A lone tryptophan, carried on a strand beside a helical surface of hydrophobic and acidic residues, marked the site examined here. The target was a type II toxin-antitoxin system RelE/ParE family toxin from Sphingomonas, and the binder was an antibody Fv.

Target sequence: MKLAWSASAKADLGRLHYFLARHDVDTADATLDSLIATPEKLLDFPRRGSKLNEFEPREVREFRVDLYVIRYELAANAIRILRIFHAREGRF

Starting Fv: VH: EVQLQQSGAELVRAGSSVKMSCKASGYTFTDYAMNWVKQRPGQGLEWIGYIDLKDGDTKYNEKFKGKTTLTVDKSSSTAYMQLRSLTSEDSAVYFCARSRTLSTYSRMSYWGQGTTLTVSS VL: DISMTQGTSSLSARLGDRVTISCRASQDIYNTLNWYQQKPDGTVSLLIYYAFLLFSGVPSRFSGSGSGTDYSLTISTLEQEDIATYFCQQSYGQQVTFGGGTKLEIK

Modelled complex:
């Protein structure tokens, strides 16, 4: 099973790092390490995240890491990271 | 601001030992590792090993096992590298470089200025 | 051990050129690739980590790309201060390894 990062997800990581680093670079680095590491856990348990029914027939799921949400699509032989955002951005 | 200040240049005889230091400032010492990197004149970078700055746990490049000992003094925020049984092949610049963690995602975000070691016959 | 190959050891380019430096791993490293710059005075600094993330303070003319075994560093518009040697480095394996370096010069 392969892991792929969309252009939007790469941009999301850069945006989140920039925002956090303005306040505390060490916290920003730790947060990015956690967000980069989480998709490898999903390769072991692809359906661990909660399914989003509004994307059907695409199997799109969300997995929460601390205050952040990773939105991903599960395909036959791949997980595609679609978006990464702060939980408040997604709810409001 | 994070800074890594390395000890001064060393001129030593073949067969002896040398111990060089890397002092960290900025006091973000926990949850970090100190890497050591060798660069011979006109050549590339070669990883020597790391030491976990919290508990002193070490990992070495297989090529440097037996040659190198890495230690840390937490009270002074200083990492040390000792090289023994020196030969002309040990003449190089040695860098310390701090990474946040030692994992597949680690990167050496801050580097010292380097210590030049010259081994004479 | 995972070996890293930079196929070009020296590269000459003009100011304003787009420059691309290649790095190949002996196996998949899943984007666990960092790029470093060594200035002529010996100073080493991190440019890019995780293949594509720009480290804090690094100019936006630098970018990283690639996946699997093949990775690239691009300087969109070469400036005088970019004269340096560039190293890729992987952290996926148990042993950290660097590429051989690519020395960039102004022609």
């Amino acid at each position: 099973m392969k892991l792929a990062w969309s252009a939007s997800a790469k941009a999301d990581l850069g945006r989140l790092h920039y925002f956090l680093a303005r306040h505390d670079v060490d916290t920003a680095d730790a947060t990015l390490d956690s967000l980069i590491a989480t998709p490898e856990k999903l390769l072991d348990f692809p359906r661990r995240g909660s399914k989003l029914n509004e994307f059907e027939p695409r199997e799109v799921r969300e997995f929460r890491v601390d205050l952040y949400v990773i939105r991903y699509e599960l395909a036959a032989n791949a997980i595609r990271i679609l978006r990464i955002f702060h939980a408040r951005e997604g709810r409001f | 601001e994070v800074q890594l200040q390395q000890s001064g240049a060393e001129l030593v005889r073949a067969g002896s030992s040398v111990k060089m230091s890397c002092k960290a400032s900025g006091y973000t010492f926990t949850d970090y590792a100190m890497n050591w990197v060798k660069q011979r004149p006109g050549q590339g970078l070669e990883w020597i090993g790391y030491i976990d700055l919290k508990d002193g746990d070490t990992k070495y490049n297989e090529k440097f096992k037996g040659k190198t000992t890495l230690t840390v003094d937490k009270s002074s925020s200083t990492a040390y590298m000792q090289l023994r049984s020196l030969t002309s092949e040990d003449s190089a610049v040695y860098f310390c470089a701090r990474s946040r963690t030692l994992s597949t995602y680690s990167r050496m975000s801050y580097w010292g200025q380097g210590t030049t070691l010259t081994v004479s016959s | 051990d995972i070996s890293m190959t930079q196929g070009t050891s020296s590269l000459s380019a003009r100011l304003g050129d787009r420059v691309t430096i290649s790095c190949r791993a002996s196996q998949d490293i899943y984007n666990t690739l960092n790029w470093y710059q060594q200035k002529p005075d010996g100073t080493v600094s991190l440019l890019i980590y995780y293949a594509f993330l720009l480290f804090s303070g690094v100019p936006s003319r630098f970018s990283g790309s690639g996946s699997g075994t093949d990775y690239s560093l691009t300087i969109s518009t070469l400036e005088q201060e970019d004269i340096a040697t560039y190293f890729c480095q992987q952290s996926y394996g148990q042993q950290v390894t660097f590429g051989g370096g690519t020395k960039l010069e102004i022609k």

Nothing was measured: all structures and outcomes were computed predictions. Binder residues are marked HC (heavy chain) or LC (light chain) and numbered sequentially along each chain, not by an antibody scheme; unprefixed residues belong to the target. Each design was made from, and compared with, the best so far, termed the reference.

In the starting model, LC Y50, LC F52 and LC L53 of CDR-L2 together covered W5, K10, L13 and I36. In CDR-H3, HC R100 lay against D29 and A30, HC Y105 against I36 and A37, and HC R107 formed salt bridges with D29 and D33. HC T28 and HC Y32 of CDR-H1 met D26.

The predicted consequence of LC F55Y was essentially preserved binding. Neither phenylalanine nor tyrosine at this CDR-L2 position held a steady contact, so the added hydroxyl had no evident partner. Elsewhere, HC R98 gained a salt bridge with D26 and HC Y105 reached E40, without net benefit. The starting Fv remained the reference.

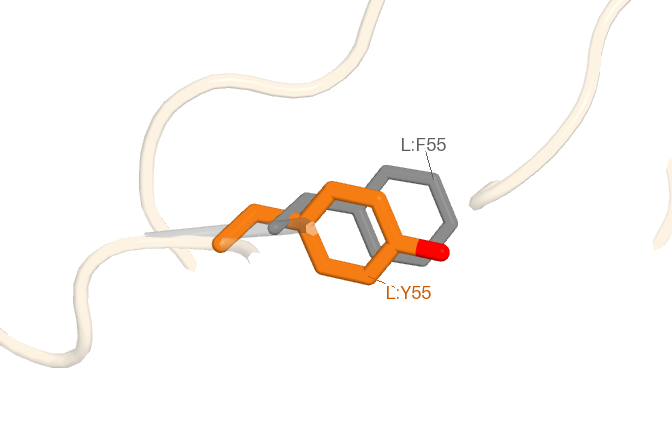
LC F55Y, with the old side chain gray and the new one orange; target residues, blue in the close-ups, were too distant to be drawn here. Only one of the repeated predictions is pictured each time, with dashes for its possible hydrogen bonds; the text counts only contacts that most of the models share.

The LC Y50V variant was predicted to be a worse binder than the reference. The tyrosine had rested against W5 and I36, whereas with valine the Fv could not be placed reliably. A short, branched side chain probably could not span the same hydrophobic surface. Tyrosine was retained.

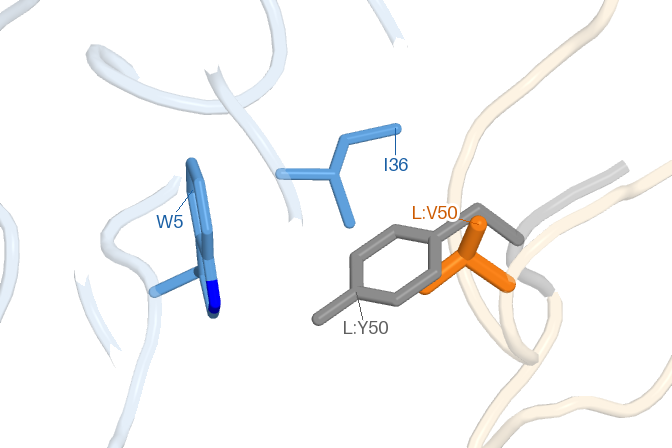
LC Y50V, with target residues W5 and I36.

Tighter binding was computed for HC Y105K. This CDR-H3 position exchanged the tyrosine's contact with I36 and A37 for a salt bridge to E40. A flexible, positively charged side chain apparently suited the nearby carboxylate better than the ring had suited its nonpolar neighbours. This design became the reference.

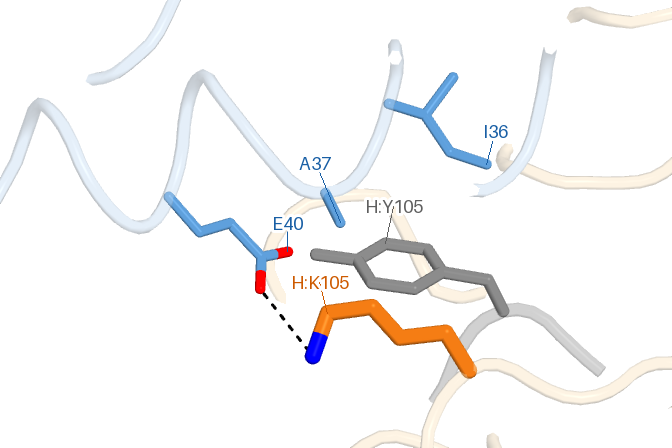
HC Y105K, with target residues I36, A37 and E40.

The modelled consequence of HC R100Y was greatly weakened binding. In the new reference, this arginine lay against A30 and formed a salt bridge with D33. With tyrosine, no dependable arrangement of the complex emerged. Loss of charge opposite an acidic helix was a plausible cause, as was poor fit of the rigid ring. The substitution was discarded.

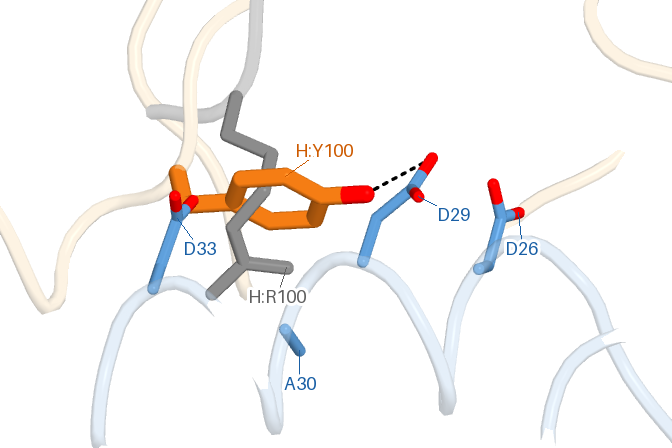
HC R100Y, with target residues D26, D29, A30 and D33.

The HC R107H variant was expected to bind less well than the reference. Arginine had bridged to both D29 and D33, which histidine only grazed. Being shorter and mostly uncharged at neutral pH, histidine was presumably a poor partner for the carboxylates. Added contact between HC Y32 and D26 did not compensate, and arginine was kept.

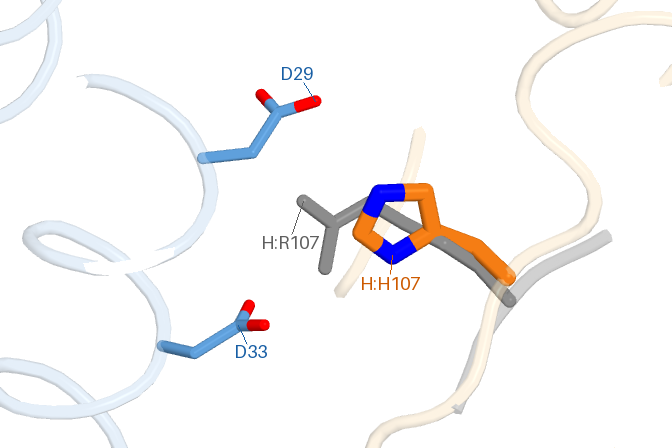
HC R107H, with target residues D29 and D33.

Weaker binding was computed for LC Y50W. Tryptophan still contacted W5 and I36, but lacked the hydrogen bond that tyrosine made to the I36 backbone in this reference. LC F52 also lost contact with W5, suggesting that the larger ring disturbed its neighbour in the loop. The reference was unchanged.

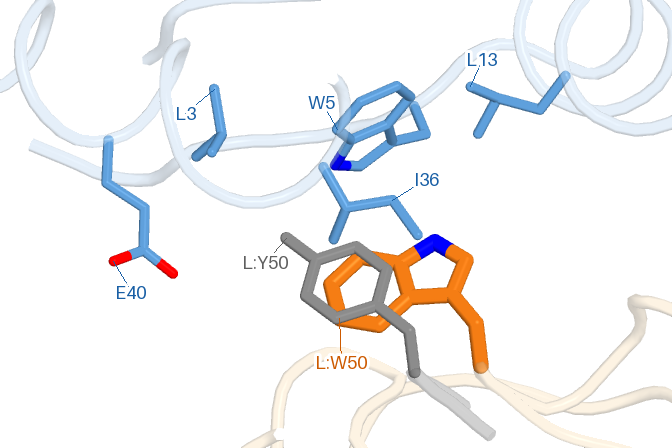
LC Y50W, with target residues including W5, L13 and I36.

LC Y50S resulted in a large predicted loss of binding and was not kept. The model gave no reliable placement from which to read new contacts. Serine retained a hydroxyl, but probably held it too far from the I36 backbone, and it had no ring to cover W5 and I36.

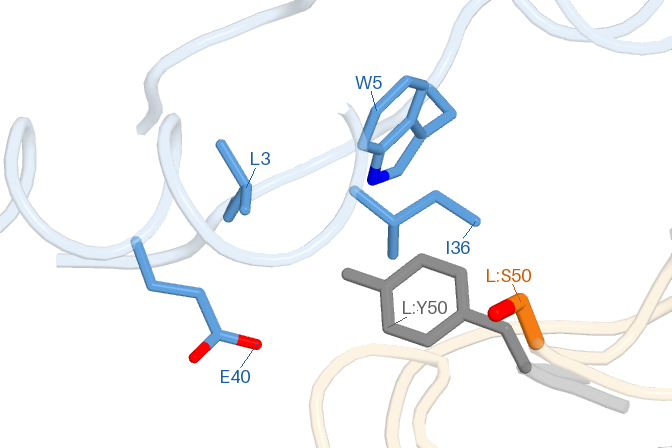
LC Y50S, with target residues L3, W5, I36 and E40.

The LC Y50L variant was modelled as a far worse binder than the reference, which again stood. Leucine offered hydrophobic bulk in place of the tyrosine's ring and hydrogen bond, yet the binding geometry became uncertain. Taken with valine, tryptophan and serine, this suggested that the surface at W5 and I36 favored the particular combination of a flat ring and a distal hydroxyl.

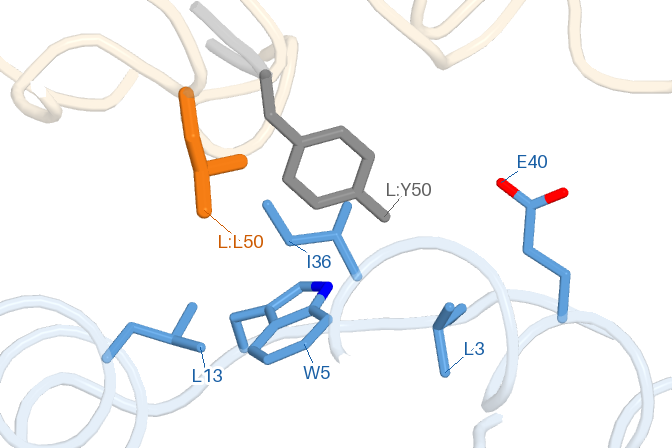
LC Y50L, with target residues including W5, L13 and I36.

Much weaker binding was computed for HC R107L. Leucine could not reproduce the arginine's salt bridges to D29 and D33, and the complex had no well-defined orientation. That it fared worse than the polar histidine was consistent with a penalty for setting a hydrocarbon against these aspartates. Arginine was retained.

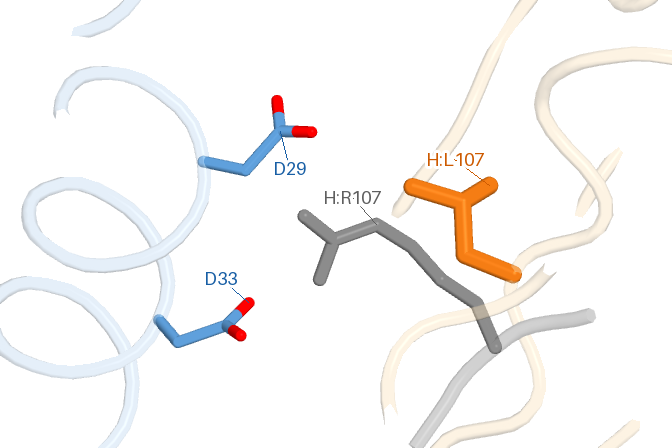
HC R107L, with target residues D29 and D33.

The predicted consequence of LC T32Y + LC L53V was greatly strengthened binding. In CDR-L1, threonine had made no steady contact, whereas the longer tyrosine lay against E40 and hydrogen-bonded to it. In CDR-L2, valine kept the leucine's contact with L13 and added H17.

Elsewhere, framework residue LC Y49 met H17, LC F55 met V25, and HC R107 gained a hydrogen bond to the D29 backbone. The tyrosine may have supplied a new anchor while the smaller valine let its loop settle closer, but their contributions were not separated. Both joined HC Y105K in the reference.

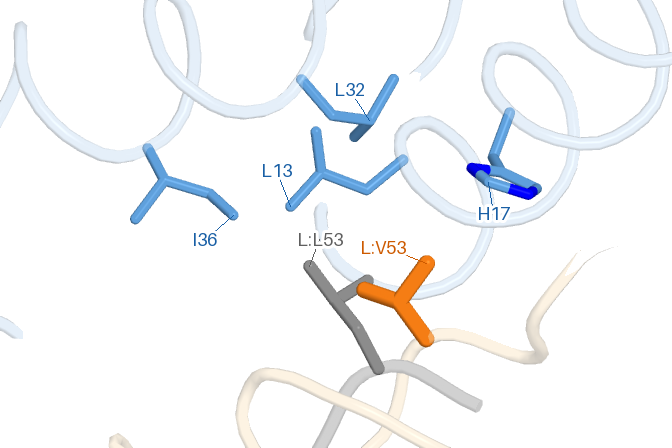
LC L53V, with target residues L13, H17, L32 and I36.

The LC F52W + LC F55Y variant was predicted to be a worse binder than the reference. LC W52 contacted W5, K10 and L13, as phenylalanine had, while LC Y55 gave up V25 and only brushed D29. The salt bridge from HC K105 to E40 disappeared, along with hydrogen bonds from HC R107 to the D29 backbone and from LC Y49 to H17. These scattered losses suggested a shifted interface, although this design alone could not assign the cause. Neither substitution was adopted.

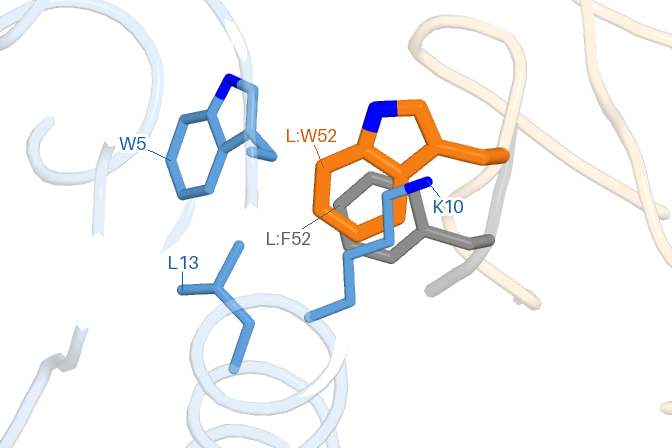
LC F52W from the paired substitution, with target residues W5, K10 and L13.

For LC F52W alone, much weaker binding was computed. The indole kept the same neighbours, W5, K10 and L13, but HC R100 lost its salt bridge to D33, and the same hydrogen bonds from HC R107 and LC Y49 were again missing. The extra bulk may have displaced the Fv enough to break polar contacts elsewhere. The loss exceeded that of the preceding pair, implying that LC F55Y had softened it. The reference stood.

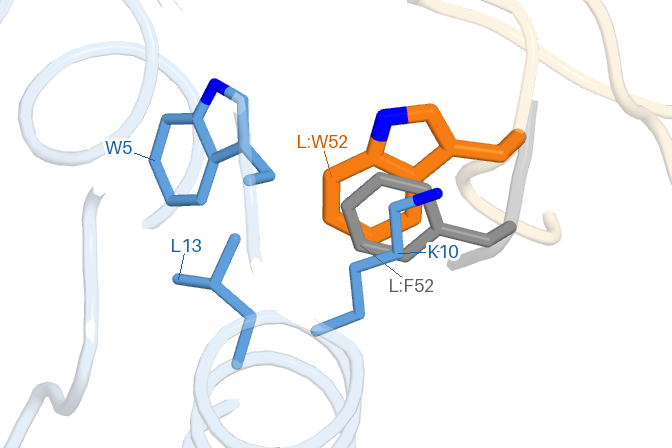
LC F52W, with target residues W5, K10 and L13.

The expected consequence of LC Y32D was sharply weakened binding. Aspartate made no steady contact where tyrosine had engaged E40, and its negative charge was probably repelled by that glutamate. LC Y50 switched its hydrogen bond from W5 to E40, while H17 lost its contact with LC V53 and its hydrogen bond to the LC S56 backbone. Tyrosine was kept.

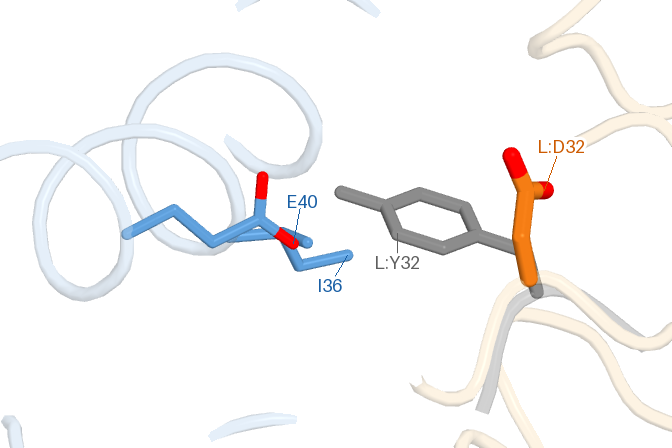
LC Y32D, with target residues I36 and E40.

The HC S109T variant was modelled as about as good a binder as the reference. Serine and threonine at this CDR-H3 position both made only glancing contact with D29, so the added methyl group seemed to have little to improve or disrupt. It was not carried forward.

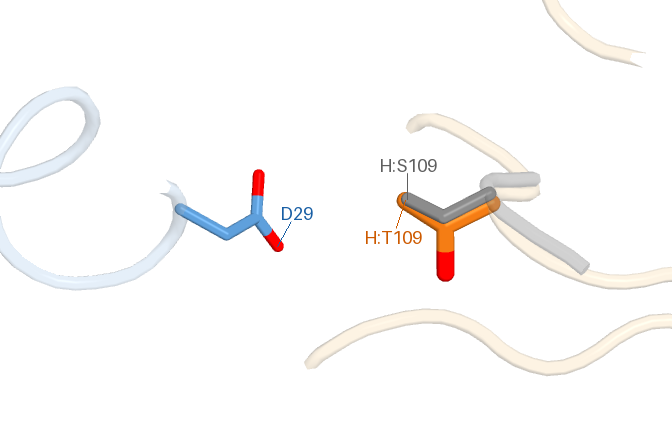
HC S109T, with target residue D29.

Far weaker binding was computed for LC F52Y. Phenylalanine had nestled among W5, K10 and L13, but tyrosine kept only K10. Burying a hydroxyl without a partner is costly, which may have driven the ring away from the nonpolar residues. The reference was unchanged.

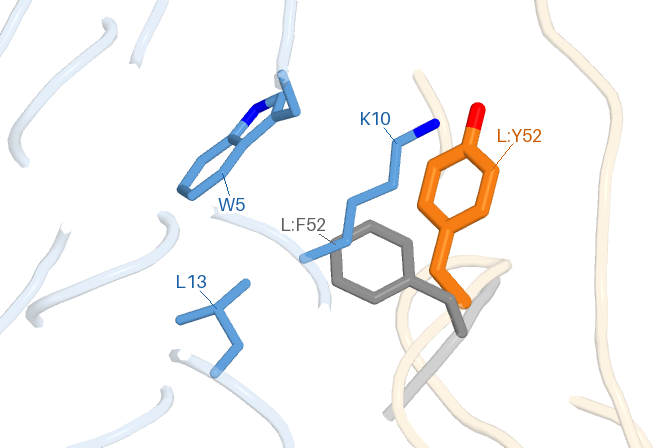
LC F52Y, with target residues W5, K10 and L13.

LC F52L led to severely weakened predicted binding and was discarded. The Fv could not be positioned with confidence, leaving the leucine's contacts unknown. With larger, more polar and aliphatic replacements all unfavorable, the space among W5, K10 and L13 appeared closely matched to a plain phenyl ring.

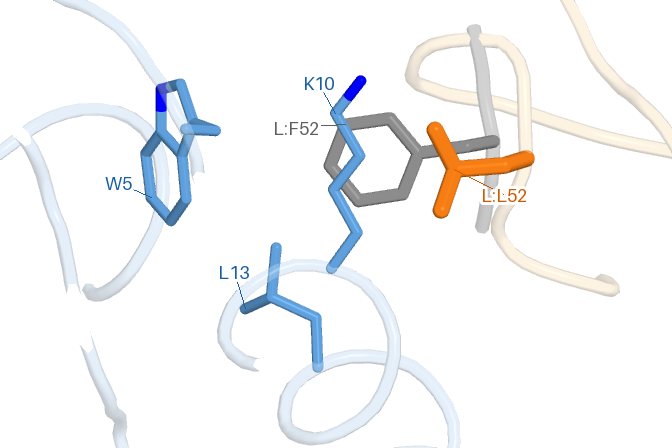
LC F52L, with target residues W5, K10 and L13.

The HC Y32F + LC F52W variant was predicted to be a much worse binder than the reference. Without its hydroxyl, the CDR-H1 ring touched D26 but no longer hydrogen-bonded to it. LC W52 again kept W5, K10 and L13, while HC R107 lost its salt bridge and backbone hydrogen bond to D29, and LC Y49 its hydrogen bond to H17. Because LC F52W alone had caused a large loss, the effect of HC Y32F remained unresolved. Neither was kept.

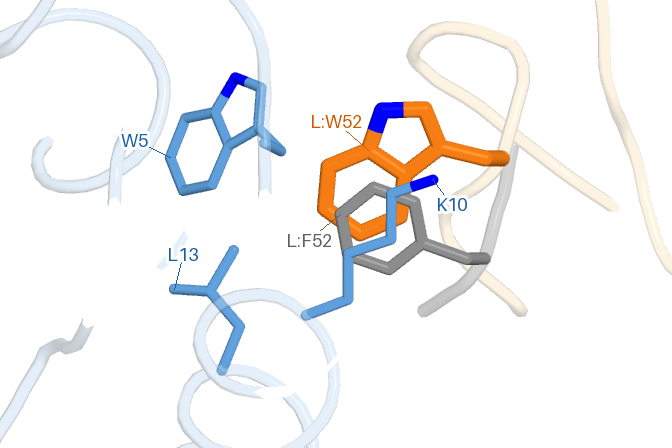
LC F52W from the design also carrying HC Y32F, with target residues W5, K10 and L13.

Tighter binding was computed for LC F55Y on the current reference. Phenylalanine had contacted V25, whereas tyrosine lay against H17 and hydrogen-bonded to D29; LC S56 also lost contact with V25. The same substitution had been neutral in the starting Fv, where this position made no steady contact. The intervening substitutions had probably brought the hydroxyl within reach of a partner. This design became the reference.

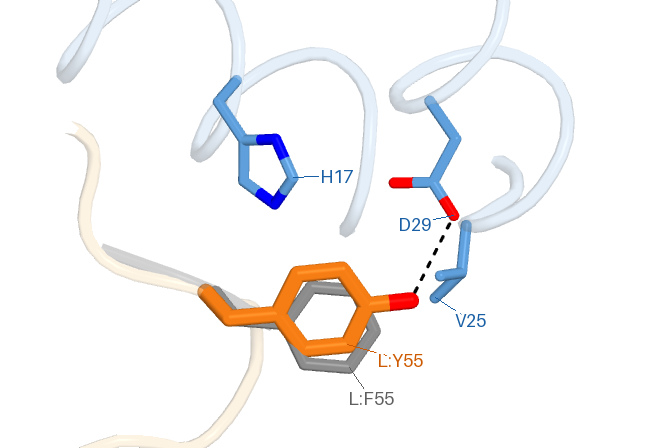
LC F55Y, with target residues H17, V25 and D29.

The best design overall was therefore HC Y105K + LC T32Y + LC L53V + LC F55Y. It was predicted to bind far better than the starting Fv, with a confidently modelled interface.

Final Fv: VH: EVQLQQSGAELVRAGSSVKMSCKASGYTFTDYAMNWVKQRPGQGLEWIGYIDLKDGDTKYNEKFKGKTTLTVDKSSSTAYMQLRSLTSEDSAVYFCARSRTLSTKSRMSYWGQGTTLTVSS VL: DISMTQGTSSLSARLGDRVTISCRASQDIYNYLNWYQQKPDGTVSLLIYYAFVLYSGVPSRFSGSGSGTDYSLTISTLEQEDIATYFCQQSYGQQVTFGGGTKLEIK

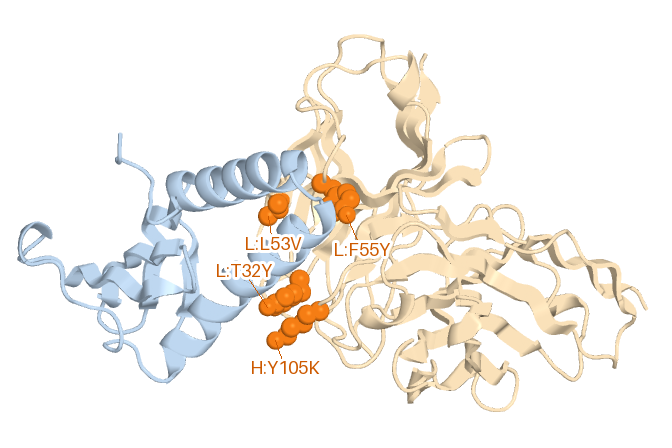
The final complex, with the target pale blue, the binder pale orange and side chains differing from the start as orange spheres.

On the hydrophobic part of the site, the predictions favored closely fitted CDR-L2 rings: LC Y50 against W5 and I36, hydrogen-bonded to W5, and LC F52 among W5, K10 and L13. Beside them, the compact LC V53 met L13 and H17, and LC Y49, LC Y55 and LC S56 also gathered around H17.

On the acidic part, they favored long cationic side chains and tyrosine hydroxyls. HC R107 paired with D29 and D33, HC R100 with D33 and HC R98 with D26, while HC Y32, LC Y55 and LC Y32 hydrogen-bonded to D26, D29 and E40, respectively. Lysine was preferred to tyrosine at HC 105, although its salt bridge to E40 was not among the final model's contacts.

The predictions disfavored removing the charge of HC R100 or HC R107, placing an acid at LC 32 opposite E40, and every replacement tried for LC Y50 or LC F52, even aromatic ones. Adding a hydroxyl to a phenyl ring was favored only where it could reach a polar partner, and at LC 55 that depended on the substitutions already present.